# Editing a nanobody against an XRE family regulator

The target was an XRE family transcriptional regulator from Actinomycetes, possibly a single domain of it: MTNHPAVEQVASEVRAAMARKRKTANDLASVLKMSPHTAGSRLNAKVPFNVVEIDVIARWLDVDPATLLPSMQALAPSSPAGAA

The starting binder was a 125-residue nanobody: QVQLVESGGGSVQAGGSLRLSCAASGTTLSTYVLGWFRQAPGKEREGVAALLSLLGLTYYADSVKGRFTVSLDNAKNTVYLQMNSLKPEDTALYYCAAQDPNVSVLFTEEFIDYWGQGTQVTVSA

A model of the two together, with the target as the first chain:
Amino acid sequence: MTNHPAVEQVASEVRAAMARKRKTANDLASVLKMSPHTAGSRLNAKVPFNVVEIDVIARWLDVDPATLLPSMQALAPSSPAGAA
Amino acid sequence: QVQLVESGGGSVQAGGSLRLSCAASGTTLSTYVLGWFRQAPGKEREGVAALLSLLGLTYYADSVKGRFTVSLDNAKNTVYLQMNSLKPEDTALYYCAAQDPNVSVLFTEEFIDYWGQGTQVTVSA
Repeated sequence: MTNHPAVEQVASEVRAAMARKRKTANDLASVLKMSPHTAGSRLNAKVPFNVVEIDVIARWLDVDPATLLPSMQALAPSSPAGAA
Repeated sequence: QVQLVESGGGSVQAGGSLRLSCAASGTTLSTYVLGWFRQAPGKEREGVAALLSLLGLTYYADSVKGRFTVSLDNAKNTVYLQMNSLKPEDTALYYCAAQDPNVSVLFTEEFIDYWGQGTQVTVSA
């Protein structure tokens, strides 16, 4: 759960978008009205972002939210049951 | 209390079309993450389509892109799945699902708030 690849993929896209706009983790904490620790947990993929947070982030960074949520597999990953 | 009720399932020959409906009561769907999942016999339930109205985005599994369309009618508080060019491999029990957008970007069983009862779609060769 906590290390699900889809969670990391979304977090990576958010970090990349922030870097292009010269925004810091403290800036993210401020815009989402959360502690720096809680924002860090999102950015380090310990906790997934929610859809409301993605909406706020996309508006804040002036980016298309599709760039932060790239695929159906990222939103609704299949369980790899029995995978080696 | 939110309730989702699917309808529109049935049997159809390959190449045919069906439209599934999922009517909601107890809340307004306009901000929810909405989607359709399906489960074929002996397989895991898989995501088919998602509608993120808050973001203005739709998503489809690769196996259904170009054939299936998800939409929401706010006036009827009903989400639809239009299924065209149906194949035998589309045979499954189809479920609609809704998730509060404040929960998680992951639209998976552990985070989905509400499920419909399922409606059977059978596509014969």

The nanobody's CDR2 lay against helical target residues, including Val51, Val52, Ile54, Asp55, Pro65 and Met72. Its CDR3 made backbone hydrogen bonds with target Phe49, Val51, Val52 and Leu75. Residues are numbered sequentially along each chain, with no antibody scheme.

All structures and changes in binding came from computation, not experiment. Each step edited the incumbent, the best design up to that point.

## Step 1: P101F

In CDR3, Pro101 packed against target Val51 and Val52 and formed backbone hydrogen bonds with both. As long as P101F was included, the binder was predicted to underperform the incumbent.

Phe101 kept only the bond to Val51 and the packing on Val52. Its bulky ring probably displaced the loop, and new contacts with target Pro48 did not compensate.

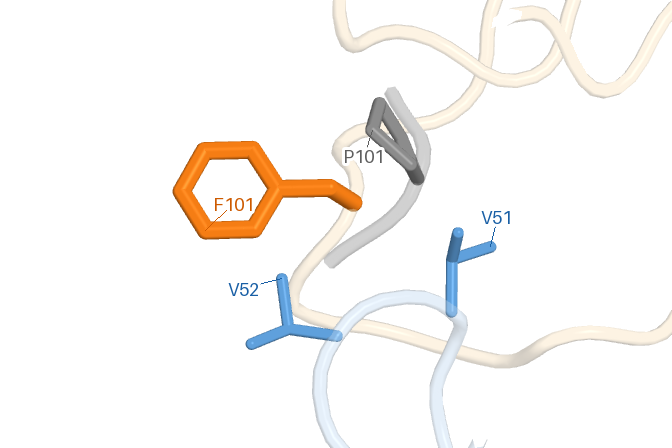
P101F is shown beside target Val51 and Val52, with the old side chain gray, the new one orange and target residues blue. In every panel, a dashed line is a polar contact in that particular model; a bond that most other predictions lack is treated as absent in the text.

## Step 2: P101L

The same proline, resting on the two target valines, became leucine. Should P101L be adopted, the target was expected to be held about as tightly as before.

Leu101 bonded and packed with Val51 alone. The contacts did not explain why losing Val52 cost so little, and the incumbent stayed.

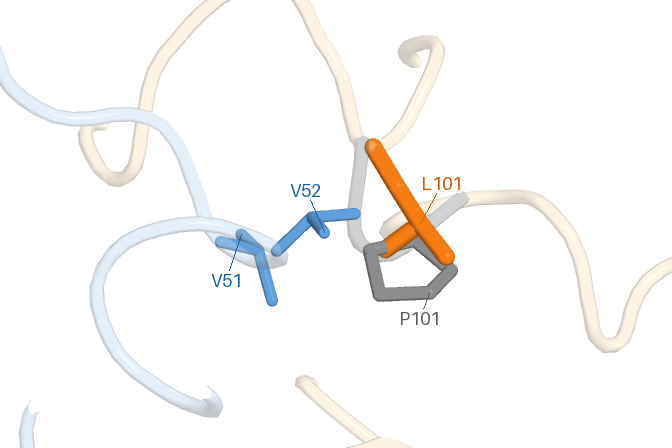
P101L is shown with target Val51 and Val52.

## Step 3: L55A

Leu55 in CDR2 nestled among target Val51, Ile54, Asp55 and Pro65. Under L55A, predicted affinity moved downward.

Ala55 only grazed Asp55, and the binder's neighboring Leu54 lost its packing too. A methyl group was probably too small to fill this largely nonpolar patch.

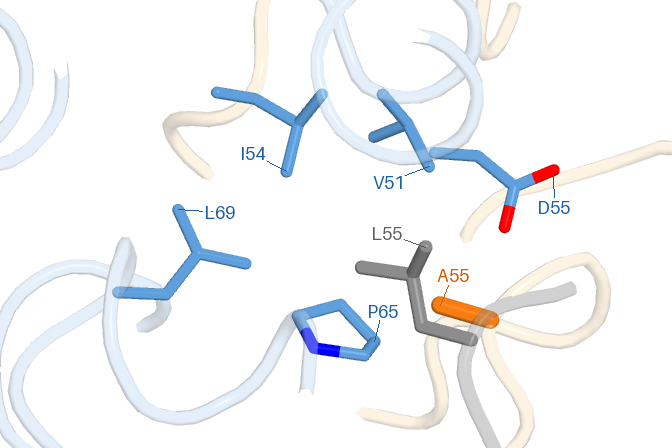
L55A is shown with target Val51, Ile54, Asp55, Pro65 and Leu69.

## Step 4: L52E

Leu52 in CDR2 only brushed target Val51 and Leu69. The L52E variant was predicted to be less able to bind.

Glu52 made the same light contacts, but hydrogen bonds from binder Tyr59 to target Leu69 and from binder Pro101 to target Val52 disappeared. A charge was probably unwelcome in these greasy surroundings.

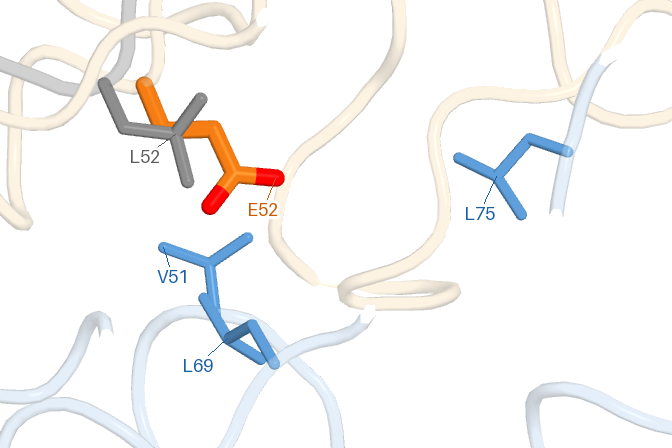
L52E is shown with target Val51, Leu69 and Leu75.

## Step 5: P101Q

Pro101, bonded through its backbone to target Val51 and Val52, now became glutamine. With P101Q included, the binder was predicted to outbind the incumbent, and the edit was carried forward.

Gln101 preserved both bonds and packed on both valines, as neither phenylalanine nor leucine had. Its slim, flexible side chain may have fitted more easily than theirs, but the contacts did not explain its advantage over proline.

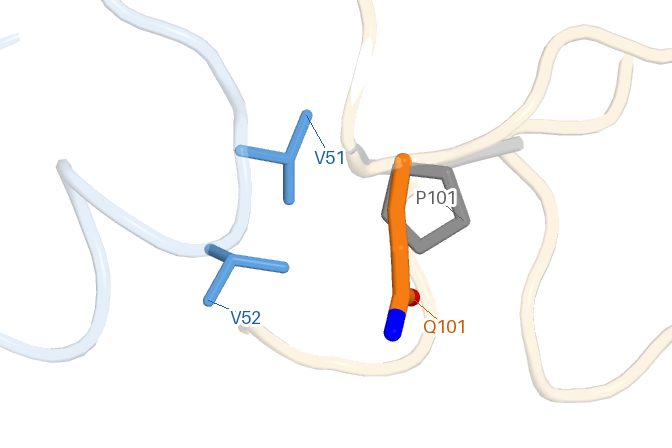
P101Q is shown with target Val51 and Val52.

## Step 6: L57I

Leu57 in CDR2 lay against target Pro65 and Ala66. Should L57I be adopted, the target was expected to be held more weakly.

Ile57 kept both partners, but despite some new contacts elsewhere, binder Phe107 lost its backbone bond to target Leu75. Branching closer to the backbone may have altered how the nanobody sat.

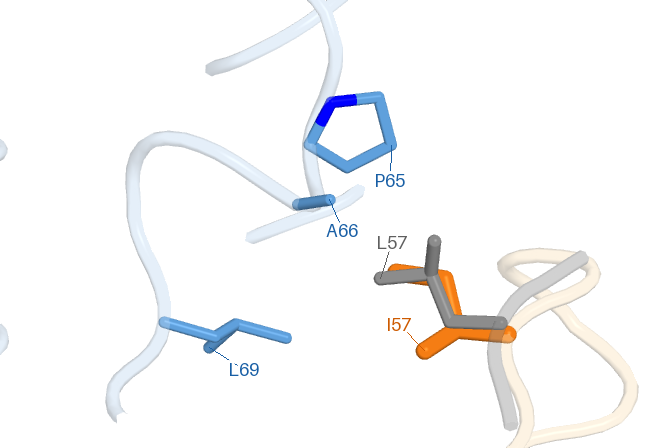
L57I is shown with target Pro65, Ala66 and Leu69.

## Step 7: S104I

Ser104 in CDR3 lightly touched the target from Pro48 through Val51. Under S104I, computed affinity fell sharply.

The binder shifted, and Ile104 grazed only Phe49. Binder Asn102 and Phe107 lost hydrogen bonds to target Asn50 and Leu75, respectively, and binder Val105 stopped packing on Phe49. There was probably no room for a large, branched side chain.

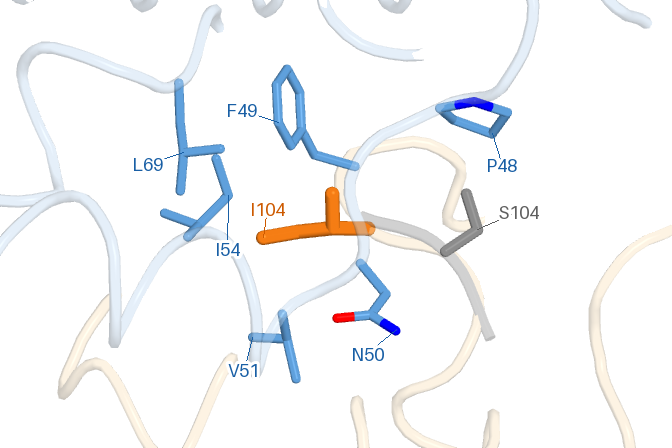
S104I is shown with target Pro48, Phe49, Asn50, Val51, Ile54 and Leu69.

## Step 8: L57R

Leu57, which covered target Pro65 and Ala66, became arginine. The L57R variant was predicted to be far less able to bind.

Arg57 reached Ala66 but lost Pro65. A long, charged side chain was probably a poor substitute for leucine against the nonpolar proline ring.

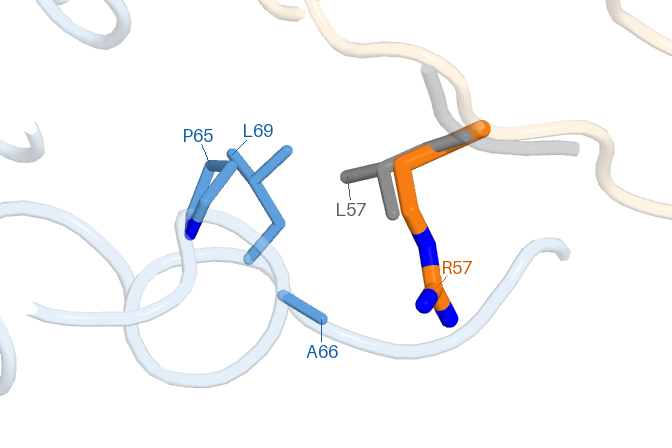
L57R is shown with target Pro65, Ala66 and Leu69.

## Step 9: L55I

Leu55, in contact with target Val51, Ile54, Asp55 and Pro65, was exchanged for its isomer. As long as L55I was included, the binder was predicted to fall far behind the incumbent.

Ile55 missed target Ile54, and the bond between binder Phe107 and target Leu75 was lost. Since isoleucine matches leucine in size, this patch apparently depended on shape too.

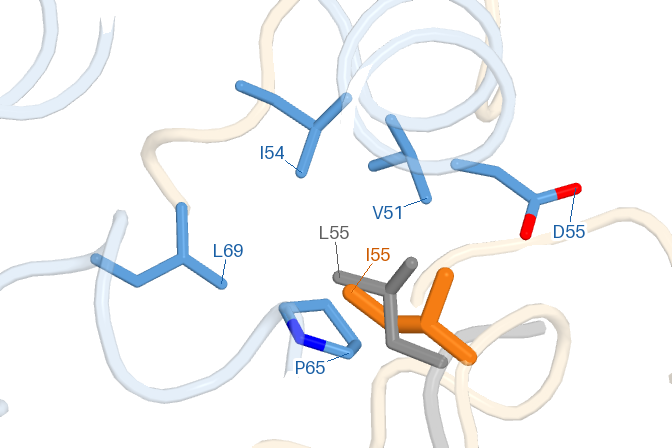
L55I is shown with target Val51, Ile54, Asp55, Pro65 and Leu69.

## Step 10: F107K

Phe107 in CDR3 formed a backbone hydrogen bond with target Leu75. Should F107K be adopted, the modelled hold on the target would be much weaker.

The binder moved, leaving Lys107 scarcely in contact with Leu75. Binder Gln101 lost its bond to target Val51 and its packing on both valines. The aromatic ring may have supported the loop shape that those contacts required.

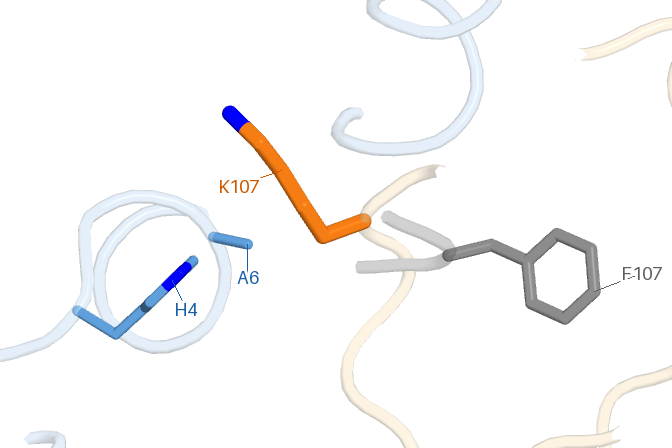
F107K is shown with target His4 and Ala6, the old binder overlaid on the new pose.

## Step 11: A50I

Ala50 in CDR2 packed against target Met72. Under A50I, predicted affinity moved upward, and this design became the incumbent.

Ile50 kept Met72 and also reached target Leu75, while binder Glu109 gained a hydrogen bond to target Ser79. The larger hydrophobic side chain probably filled space that alanine had left empty.

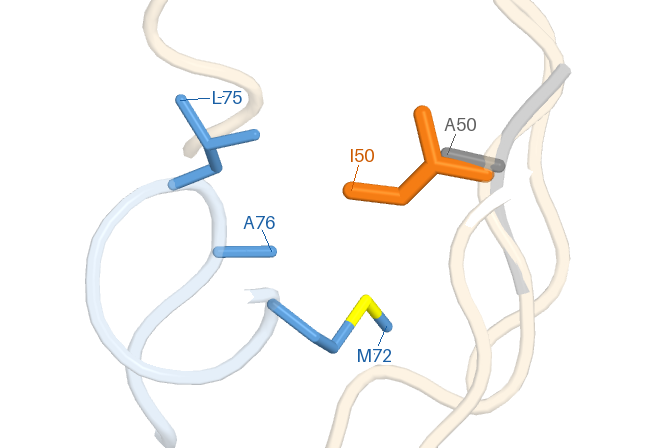
A50I is shown with target Met72, Leu75 and Ala76.

## Step 12: L52G

Leu52, still only skimming target Val51 and Leu69, became glycine. The L52G variant was predicted to be much less able to bind.

No reliable pose emerged, so its contacts could not be read. Together with L52E, this suggested that leucine's nonpolar bulk supported CDR2 despite its limited contact with the target.

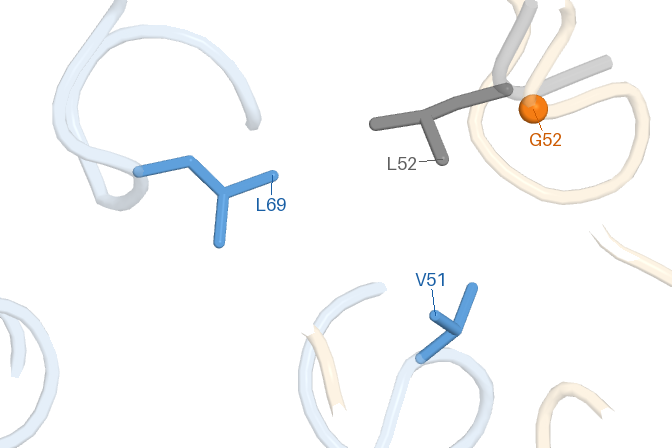
L52G is shown with target Val51 and Leu69.

## Step 13: L106N

Leu106 in CDR3 rested on target His4, Ala6 and Val7. With L106N included, the binder was expected to underperform the incumbent.

Asn106 hydrogen-bonded to the backbones of target Ala6 and Ala74 but stopped packing on His4. Binder Glu44 and Arg45 also lost contact with target Ser79. New hydrogen bonds must repay the cost of stripping water from polar groups, and these apparently did not make up for the losses.

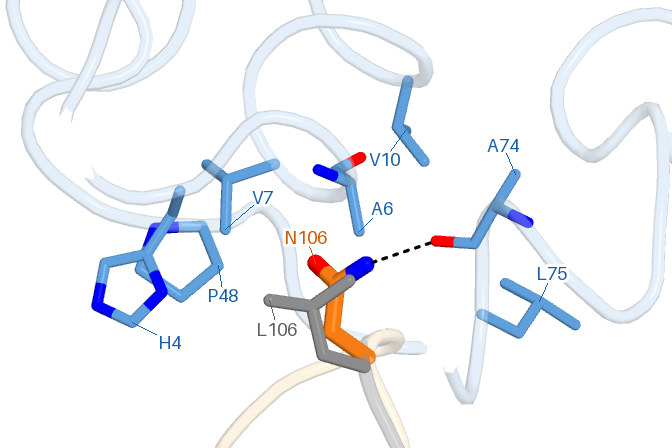
L106N is shown with target His4, Ala6, Val7, Val10, Pro48, Ala74 and Leu75.

## Step 14: L57R

Leu57 still lay on target Pro65 and Ala66 when arginine was tried alongside the binder's Ile50. Should L57R be adopted here, the target was expected to be held far more weakly.

Arg57 again lost Pro65, supporting the inference that this spot favored leucine's nonpolar shape.

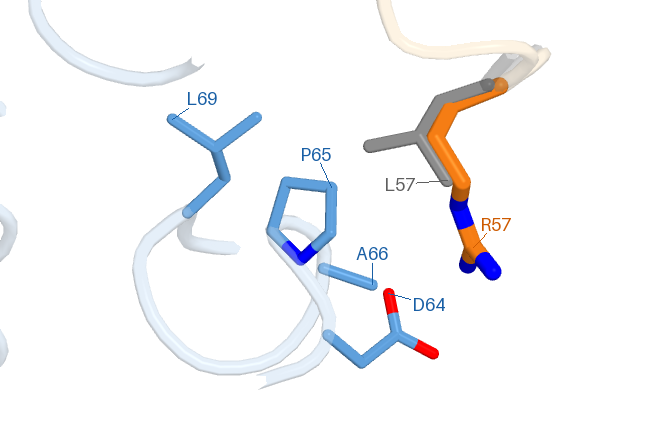
L57R is shown with target Asp64, Pro65, Ala66 and Leu69.

## Step 15: L55I

Leu55, packed among target Val51, Ile54, Asp55 and Pro65, was also revisited in the new incumbent. Under L55I, predicted affinity moved downward, though less steeply than before.

Ile55 again missed target Ile54. Binder Gln101 lost its packing on target Val51, and binder Glu109 its bond to target Ser79. The position of the branch seemed to matter in both backgrounds.

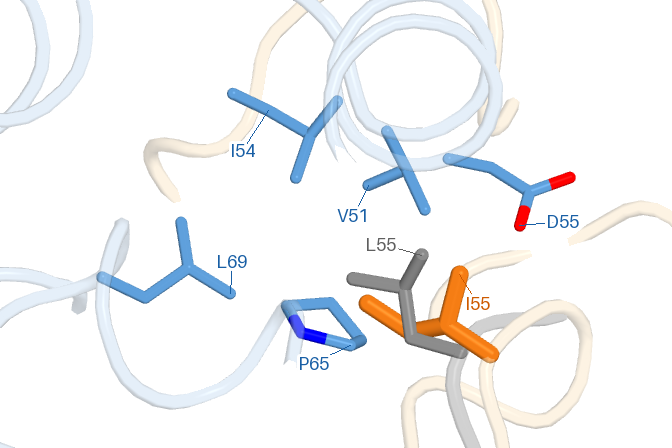
L55I is shown with target Val51, Ile54, Asp55, Pro65 and Leu69.

## Step 16: Q101P

Gln101, which bonded and packed with target Val51 and Val52, was returned to proline. The Q101P variant was predicted to bind about as well as the incumbent, so glutamine stayed.

Pro101 made the same contacts, although binder Glu109 and Glu110 lost hydrogen bonds to target Ser79 and His4, respectively. Glutamine's earlier advantage was therefore not evident alongside Ile50.

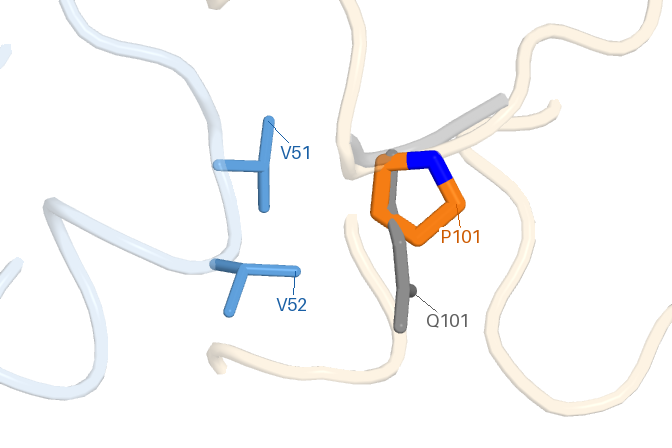
Q101P is shown with target Val51 and Val52.

## The resulting design

The best design carried A50I/P101Q and was predicted to bind far better than the starting nanobody: QVQLVESGGGSVQAGGSLRLSCAASGTTLSTYVLGWFRQAPGKEREGVAILLSLLGLTYYADSVKGRFTVSLDNAKNTVYLQMNSLKPEDTALYYCAAQDQNVSVLFTEEFIDYWGQGTQVTVSA

Its confidently modelled interface extended into the framework, where Phe37, Glu44 and Arg45 met the target loop between Ala76 and Pro80.

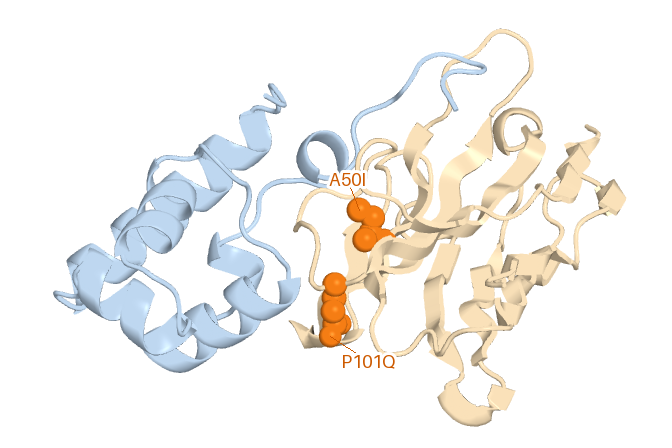
The final complex is shown with the target pale blue, the binder pale orange and the changed side chains as orange spheres.

## What this target wants

In CDR2, the predictions favored closely fitted hydrophobic side chains: Ile50 against target Met72 and Leu75, Leu55 among target Val51, Ile54 and Pro65, and Leu57 over target Pro65 and Ala66. Binder Leu52 also mattered, although it hardly touched the target.

In CDR3, they favored preserving the backbone bonds from binder positions 101, 105 and 107 to target Val51 and Val52, Phe49, and Leu75, respectively. Glutamine or proline suited position 101, and leucine was tolerated. Small serine was preferred at 104, leucine at 106 against the target's N-terminal residues, and phenylalanine at 107.

The predictions argued against charges at binder positions 52, 57 and 107, shrinking 52 or 55, phenylalanine at 101, bulk at 104 and a polar replacement at 106. Even the seemingly mild exchange of leucine for isoleucine was disfavored at 55 and 57.